The target is a death-on-curing family toxin of a type II toxin-antitoxin system from Fodinicurvata.

Target sequence: MSVNSYVWPHPQAVVDRLARFMEDHDEKLVVTSPDDLSAGFERARTYADYDPQATAALLSALVFEGIVTRHALLDGNKRLAWLAAMTFLVMNGIYLDAPEEDAYEAGMSVIRHETTVADLASFIERYSRPLVE

Starting binder sequence: MRSEELIRRVARKVARGERPTEEDLREPAKSPTGAIAVAMVLDNAPYYGVRFTPAVARLAGELFERYPFKSPGEVYERLRR

Predicted starting complex, target first:
Amino acid sequence: MSVNSYVWPHPQAVVDRLARFMEDHDEKLVVTSPDDLSAGFERARTYADYDPQATAALLSALVFEGIVTRHALLDGNKRLAWLAAMTFLVMNGIYLDAPEEDAYEAGMSVIRHETTVADLASFIERYSRPLVE
Amino acid sequence: MRSEELIRRVARKVARGERPTEEDLREPAKSPTGAIAVAMVLDNAPYYGVRFTPAVARLAGELFERYPFKSPGEVYERLRR
């Protein structure tokens, strides 16, 4: 385990959660590439092994980027990427306290190549709060 | 111990395949944000082969009904469009 000792969400748990949300809206989650799905989730874990100093903010941004760039689902790749990134943060005791519109735009900006994964990491770090109360 | 640390401890336990106790969950589940985090950790637990005691199973059921994973939901709803 890396020096940071982060806990990782289980890929199938995240996928199944999204599938339930999509079903509630008459959408079906279709995995078109199981290998790309696995690779998308592994991107950040592989980086953490390489860089033991990686912050939770950077690793969550890499979760997002890894999943969106792999396009392993027929539809819902953006939703999967955010759900996975936010699950990673929550499982490590971090709450992303960002306005909905700002979070949406930060993710879309990376997808559109207007900002980098490092910029997304900075956004996440700025709005991250410990789970307290 | 801070709520962040309590949640990480439970999450590590689950990721190792270890069964959480009711005591592990009591303090972090007291606040709304902590309860959401506990619910999310418990949602992941079966995928690591973790089975719940009856007490923890009852707590999980209550949390899943009250907190159906709303934190990513606001952004998730936006991304549907």
């Amino acid at each position: 385990m890396s020096v940071n000792s982060y806990v990782w969400p289980h890929p199938q748990a995240v996928v199944d959660r999204l599938a339930r949300f999509m079903e509630d809206h008459d959408e079906k989650l279709v995995v078109t590439s199981p290998d790309d799905l696995s690779a998308g989730f592994e991107r950040a874990r592989t980086y953490a092994d390489y860089d033991p100093q990686a912050t939770a903010a950077l690793l969550s941004a890499l979760v997002f980027e890894g999943i969106v760039t792999r396009h392993a689902l027929l539809d819902g790749n953006k939703r999967l990427a955010w759900l996975a990134a936010m699950t990673f943060l929550v499982m490590n005791g971090i709450y992303l306290d960002a306005p909905e519109e700002d979070a949406y735009e930060a993710g879309m900006s990376v997808i559109r190549h207007e900002t980098t994964v490092a910029d997304l990491a900075s956004f996440i770090e700025r709005y991250s709060r410990p789970l307290v109360e | 111990m801070r709520s962040e640390e309590l949640i990480r401890r439970v999450a590590r336990k689950v990721a190792r395949g270890e069964r959480p106790t009711e005591e592990d969950l009591r303090e972090p589940a007291k606040s709304p944000t902590g309860a959401i985090a506990v619910a999310m950790v418990l949602d992941n637990a079966p995928y690591y082969g973790v089975r719940f005691t009856p007490a923890v199973a009852r707590l999980a059921g209550e949390l899943f009904e009250r907190y159906p994973f709303k934190s990513p939901g606001e952004v998730y709803e936006r991304l549907r469009r």

All structures here are predictions, and effects on binding are judged from the scores of their interfaces rather than measured.

## Positions 41 and 76

What happens when the starting binder, our first template, receives Val41Tyr and Tyr76Leu?

Result: The variant scores far below the template and cannot be placed reliably on the target. Binder Val41, in helix 3, only grazes target Met91, while Tyr76, in helix 5, rests against target Leu18, Phe21 and Arg79. Crowding at 41 or loss of the ring at 76 could be responsible.

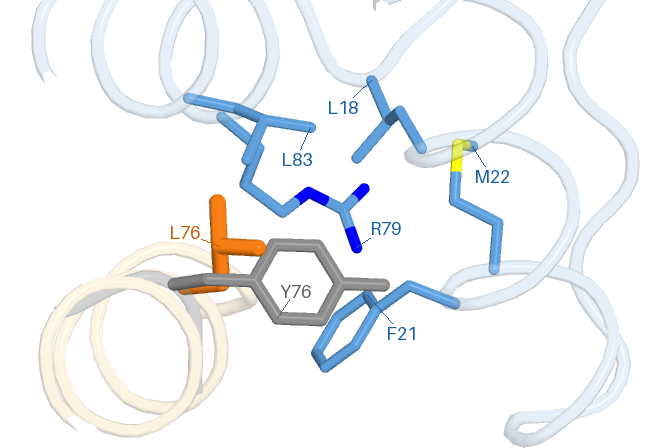
Tyr76Leu near target Leu18, Phe21 and Arg79, with the old side chain gray, the new one orange and target residues blue. Dashes in these pictures mark polar contacts in a single prediction; the text goes by what most predictions agree on, which may be fewer bonds.

## Positions 41 and 79

How does the template respond to Val41Ile with Leu79Ala?

Result: Predicted binding is essentially unchanged, and the template stays. Isoleucine brushes target Met91 as valine does. In helix 5, alanine gives up leucine's packing against target Lys78, Arg79 and Tyr104, which suggests that those contacts are dispensable here.

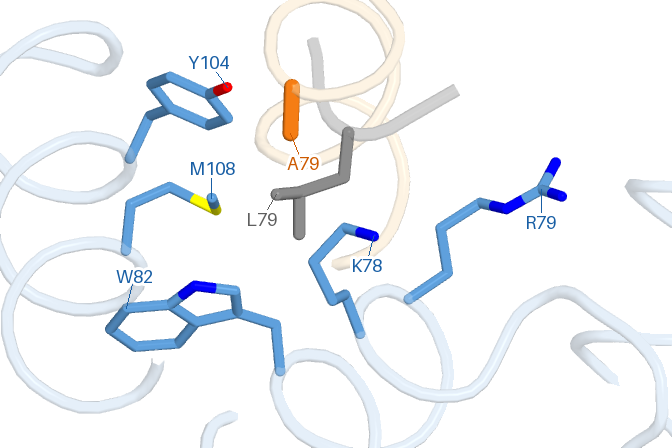
Leu79Ala beside target Lys78, Arg79 and Tyr104.

## Positions 8 and 41

What do Arg8Gln and Val41Ala do together?

Result: This variant is superior by the score and becomes the template. In helix 1, Arg8 simply leans on target Asn92, whereas glutamine's amide hydrogen-bonds to it and to the backbone of target Ser5, and the residue packs against target Val7. Ala41 still just skims target Met91. The new hydrogen bonds are a plausible cause, though neither edit is tested alone.

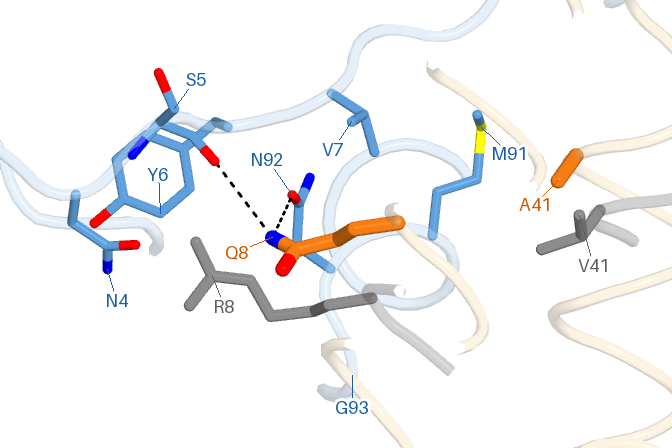
Arg8Gln and Val41Ala with target Ser5, Val7, Met91 and Asn92.

## Positions 76 and 81

Where do Tyr76Gly and Arg81Lys take the design?

Result: The pair is predicted to be severely damaging, leaving no trustworthy bound arrangement, and is dropped. Binder Arg81, at the chain's end, has no lasting contact, but Tyr76 covers target Leu18, Phe21, Arg79 and Leu83. Glycine removes that surface and tends to loosen helices, making it the likelier cause.

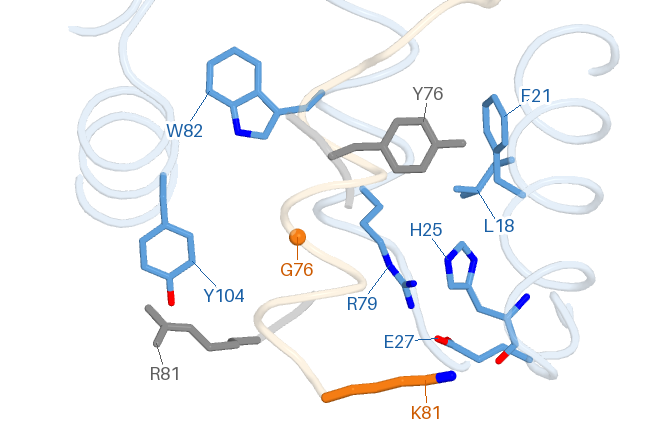
Tyr76Gly and Arg81Lys near target Leu18, Phe21 and Arg79, with the variant laid onto the earlier design's pose.

## Positions 39 and 64

What comes of Ala39Gly with Phe64Glu?

Result: Predicted binding is improved, and both edits enter the template. Binder position 39, in helix 3, stays off the target. In helix 4, Phe64 has no stable contact, while glutamate just reaches target Arg17 and Arg20, so charge attraction may help. Binder Phe69 also gains packing against target Leu83.

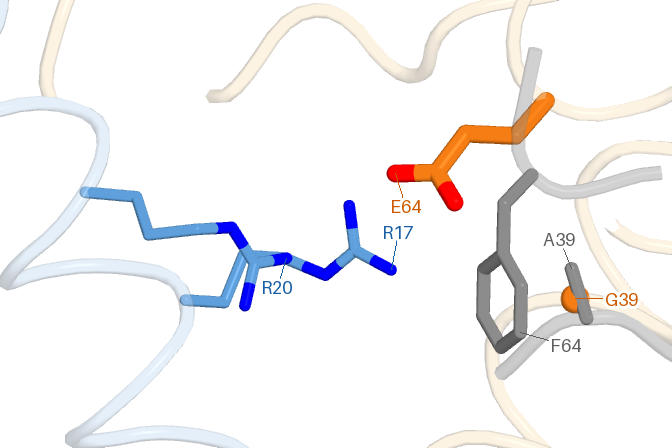
Phe64Glu and Ala39Gly, shown with target Arg17 and Arg20.

## Positions 52, 71 and 78

How do Phe52Leu, Ser71Gly and Arg78Lys fare as a set?

Result: The variant scores above the template and replaces it. Neither loop position 52 nor position 78 in helix 5 holds a consistent contact before or after, and the loop's Gly71 merely grazes target Phe21. Binder Met40 gains packing on target Met91, but the edited residues' own contacts do not explain the improvement.

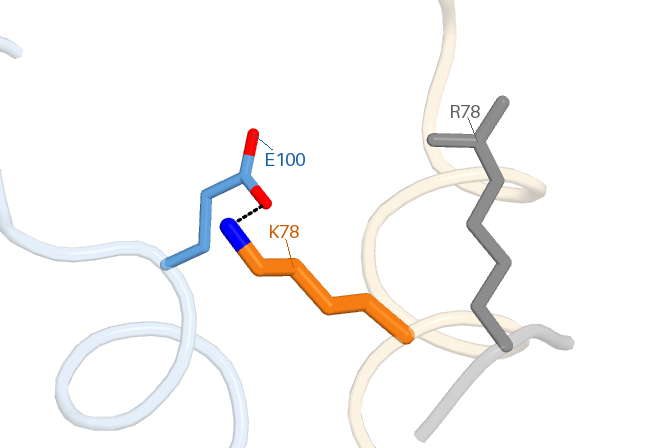
Arg78Lys near target Glu100.

## Position 12

What is the effect of Arg12Phe alone?

Result: The edit is predicted to be tolerated, without benefit, so arginine stays. In helix 1, Arg12 hydrogen-bonds to the backbone of target Ser5 and lies against Val7. Phenylalanine instead packs along target Ser5, Tyr6 and Val7, apparently making up for the lost bond.

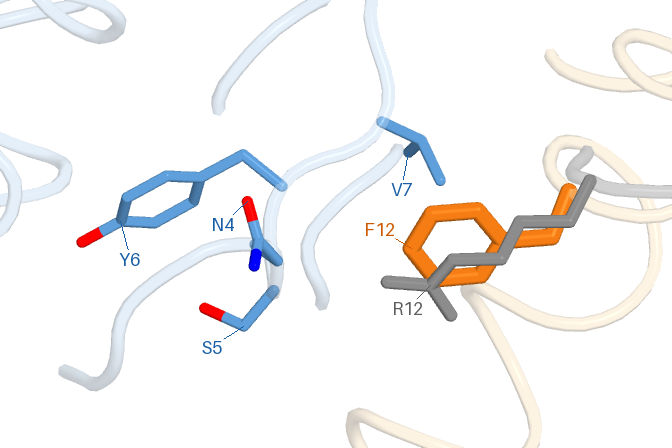
Arg12Phe alongside target Ser5, Tyr6 and Val7.

## Positions 40 and 76

What if the binder takes Met40Phe and Tyr76Phe?

Result: The variant scores level with the template, which is retained. Phe40, in helix 3, keeps methionine's contacts with target Thr87, Val90 and Met91 and adds Arg17. Phe76 lies against target Leu18, Phe21 and Arg79, where this template's tyrosine holds only Arg79. Given the leucine and glycine variants, the ring at 76 seems to matter more than the hydroxyl.

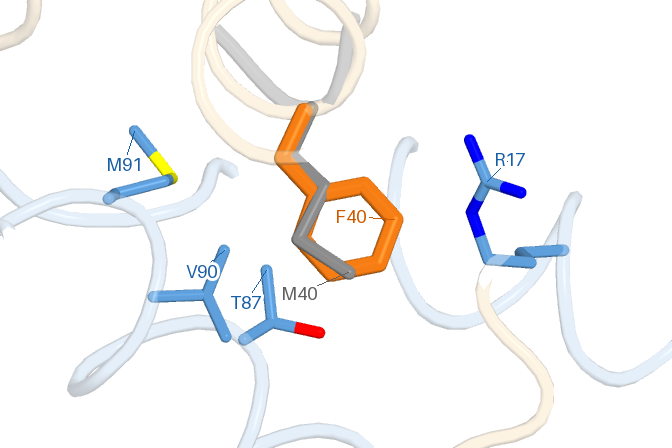
Met40Phe among target Arg17, Thr87, Val90 and Met91.

## Positions 3, 31 and 64

How does the design take Ser3Val, Ser31Gly and Glu64Ala?

Result: Predicted binding hardly moves, and none is kept. Binder positions 3, in helix 1, and 31, in a loop, have no persistent contact either way. Alanine loses Glu64's faint touch on target Arg17 and Arg20, casting doubt on charge as the reason for the earlier gain.

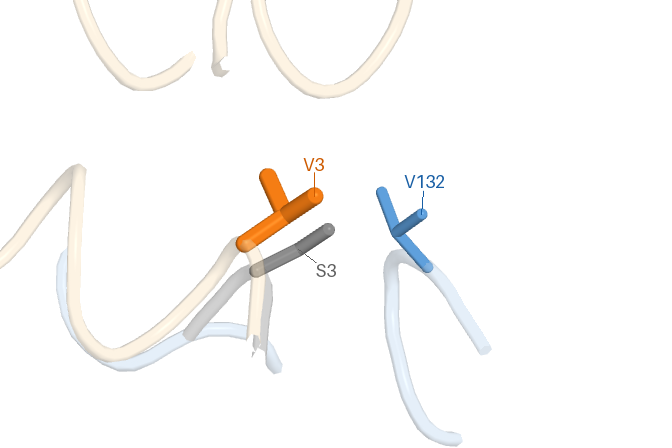
Ser3Val near target Val132.

## Position 72

What does Pro72Arg do in the loop before helix 5?

Result: The variant is expected to be a stronger binder and becomes the template. Proline packs against target Trp82. Arginine keeps that contact and hydrogen-bonds to the backbone of target Leu96 and Ala98, as suits a long side chain tipped with donors. Binder Phe69 also gains a backbone hydrogen bond to target Arg17, so loop rearrangement may contribute.

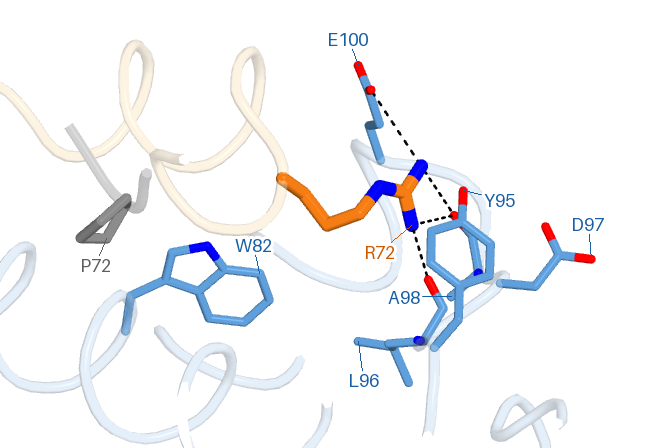
Pro72Arg with target Trp82, Leu96 and Ala98, the old binder laid onto the new pose.

## Positions 33, 40 and 44

What follows from Thr33Trp, Met40Asn and Asn44Pro, all in helix 3?

Result: The variant is inferior by the score and is set aside. Trp33 packs against target Tyr95 and Leu131 but loses threonine's hydrogen bond to the Leu131 backbone. Asn40 hydrogen-bonds to target Arg17 and touches Val90, surrendering methionine's packing on Thr87 and Met91. Pro44 lacks asparagine's bonds to the backbone of target Trp8 and His10, and may distort the helix. Any of these could contribute.

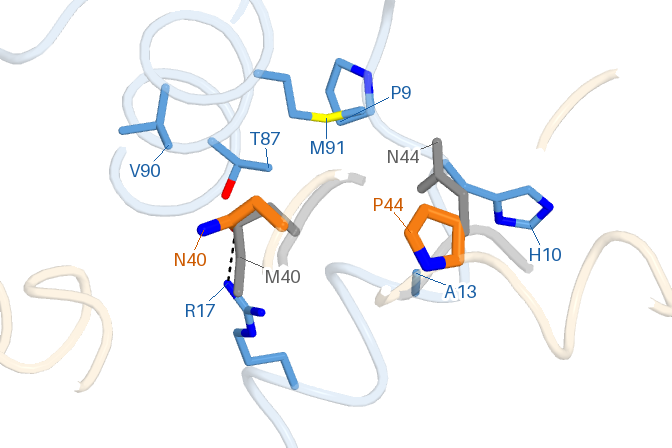
Met40Asn and Asn44Pro near target His10, Arg17, Thr87 and Met91.

## Positions 11 and 80

What do Ala11His and Arg80Phe bring?

Result: Predicted binding is sharply reduced, so the template stands. His11, in helix 1, adds target Met91 to alanine's contact with Val7. In the binder's tail, Arg80 packs against target His25 and Arg79 despite the like charge, and phenylalanine shifts to Leu18, Phe21 and Arg79. Binder Met40 and Asn44 both lose contacts, so the added bulk may displace helix 3.

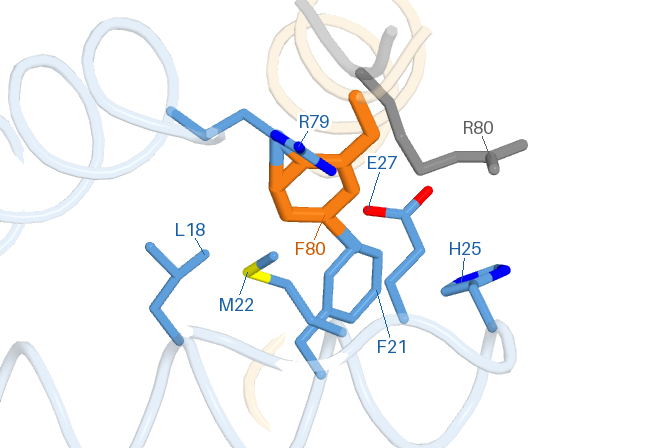
Arg80Phe near target Leu18, Phe21, His25 and Arg79.

## Positions 43, 69 and 79

How do Asp43Ser, Phe69Met and Leu79Asp play out?

Result: The variant is expected to be a much weaker binder and is discarded. Ser43, in helix 3, loses aspartate's salt bridge to target Arg17. Loop residue Met69 gives up phenylalanine's backbone bond to Arg17 and its packing on target Leu83, Met86, Thr87 and Val90. Asp79 abandons target Lys78, Trp82, Tyr104 and Met108. Since alanine at 79 is tolerated earlier, the other edits or the new charge may matter more.

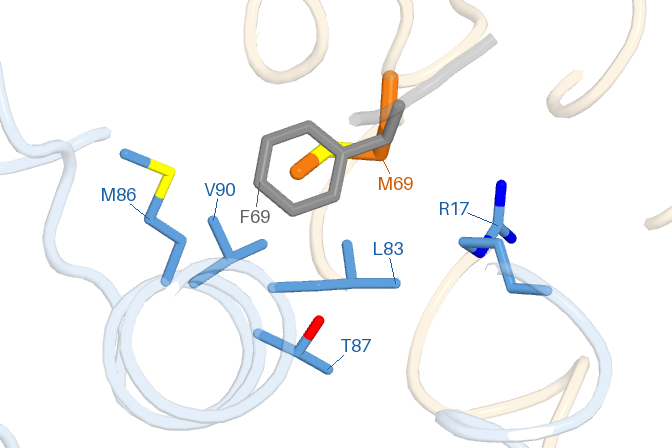
Phe69Met with target Arg17, Leu83, Met86, Thr87 and Val90.

## Positions 7 and 80

What happens with Ile7Leu and Arg80Glu?

Result: This pair scores far below the template and is not kept. In helix 1, leucine contacts target Leu131 in place of isoleucine's Met91. Glu80 trades packing on target His25 and Arg79 for a backbone hydrogen bond to target Lys78. Removing the like charge brings no evident rescue, perhaps because arginine's packing is worth more.

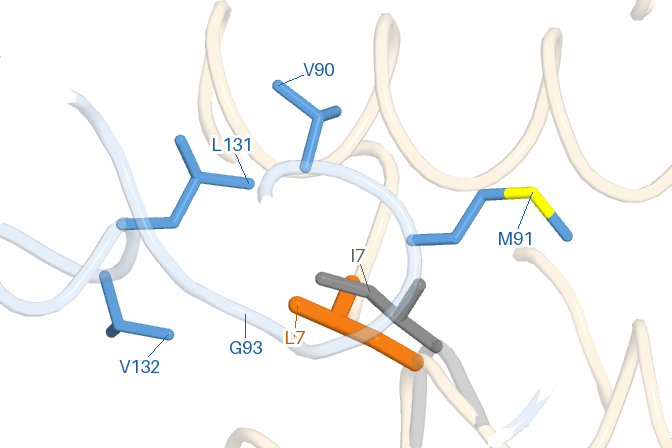
Ile7Leu near target Met91 and Leu131.

## Positions 44 and 81

Where do Asn44Gly and Arg81Leu leave the design?

Result: They are predicted to be heavily damaging, and the template remains. Leu81 gains a contact with target Tyr104 that arginine lacks. Gly44 only brushes target Ala13, losing the hydrogen bonds to the backbone of target Trp8 and His10 and the packing on Pro9 and His10. As with proline, losing the amide is a likely cause.

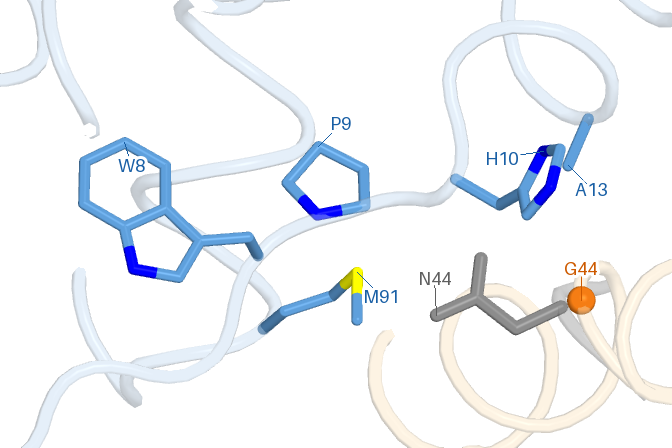
Asn44Gly beside target Trp8, Pro9, His10 and Ala13.

## Position 75

What does Val75Ala do in helix 5?

Result: Predicted binding is reduced, so valine stays. It packs against target Trp82, Glu100 and Tyr104, while alanine reaches only Glu100. Valine's branched side chain probably fills space beside the aromatic rings that a methyl group cannot.

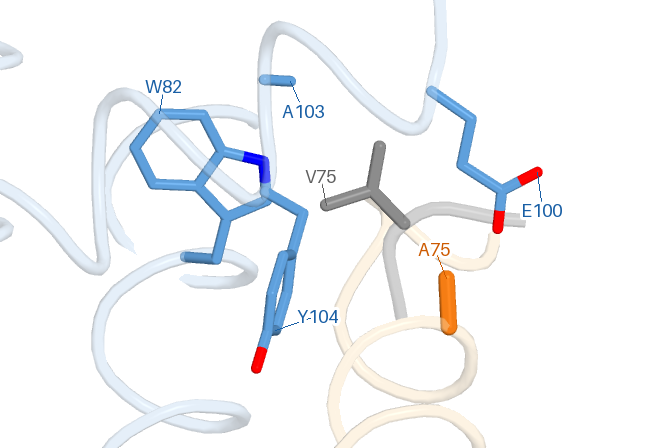
Val75Ala among target Trp82, Glu100 and Tyr104.

## What the target wants

The best design carries Arg8Gln, Ala39Gly, Val41Ala, Phe52Leu, Phe64Glu, Ser71Gly, Pro72Arg and Arg78Lys. It scores far above the start, with a confidently predicted interface.

Final binder sequence: MRSEELIQRVARKVARGERPTEEDLREPAKSPTGAIAVGMALDNAPYYGVRLTPAVARLAGELEERYPFKGRGEVYEKLRR

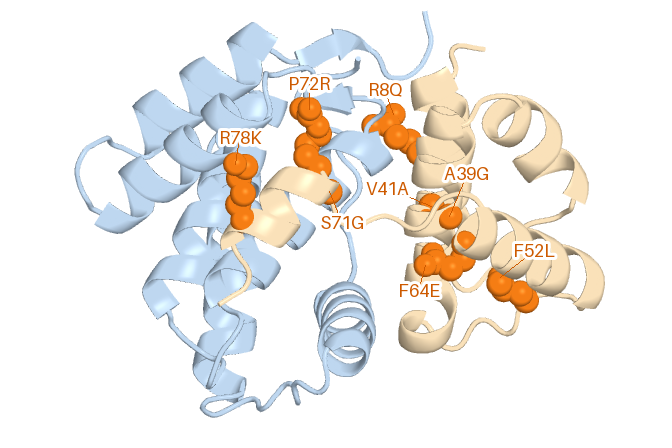
The final complex, with the target pale blue, the binder pale orange and side chains that differ from the start as orange spheres.

The predictions favor hydrogen bonds to the target's backbone, from binder Arg72 to Leu96 and Ala98 and from binder Asn44 to Trp8 and His10. Binder Gln8 bonds to target Asn92, Tyr47 to target Asp16, and Asp43 and Glu64 pair with target Arg17, though Glu64 appears replaceable.

For packing, they favor binder Val75 against target Trp82 and Tyr104, an aromatic ring at 76 against target Leu18 and Phe21, and large nonpolar residues at 40 and 69 over the target helix bearing Thr87 and Met91.

They argue against shrinking binder position 75. Less certainly, because these edits come in combination, they disfavor losing the ring at 69 or 76, replacing Asp43, Asn44 or Arg80, placing an acid at 79, and adding a bulky ring at 11 or 41.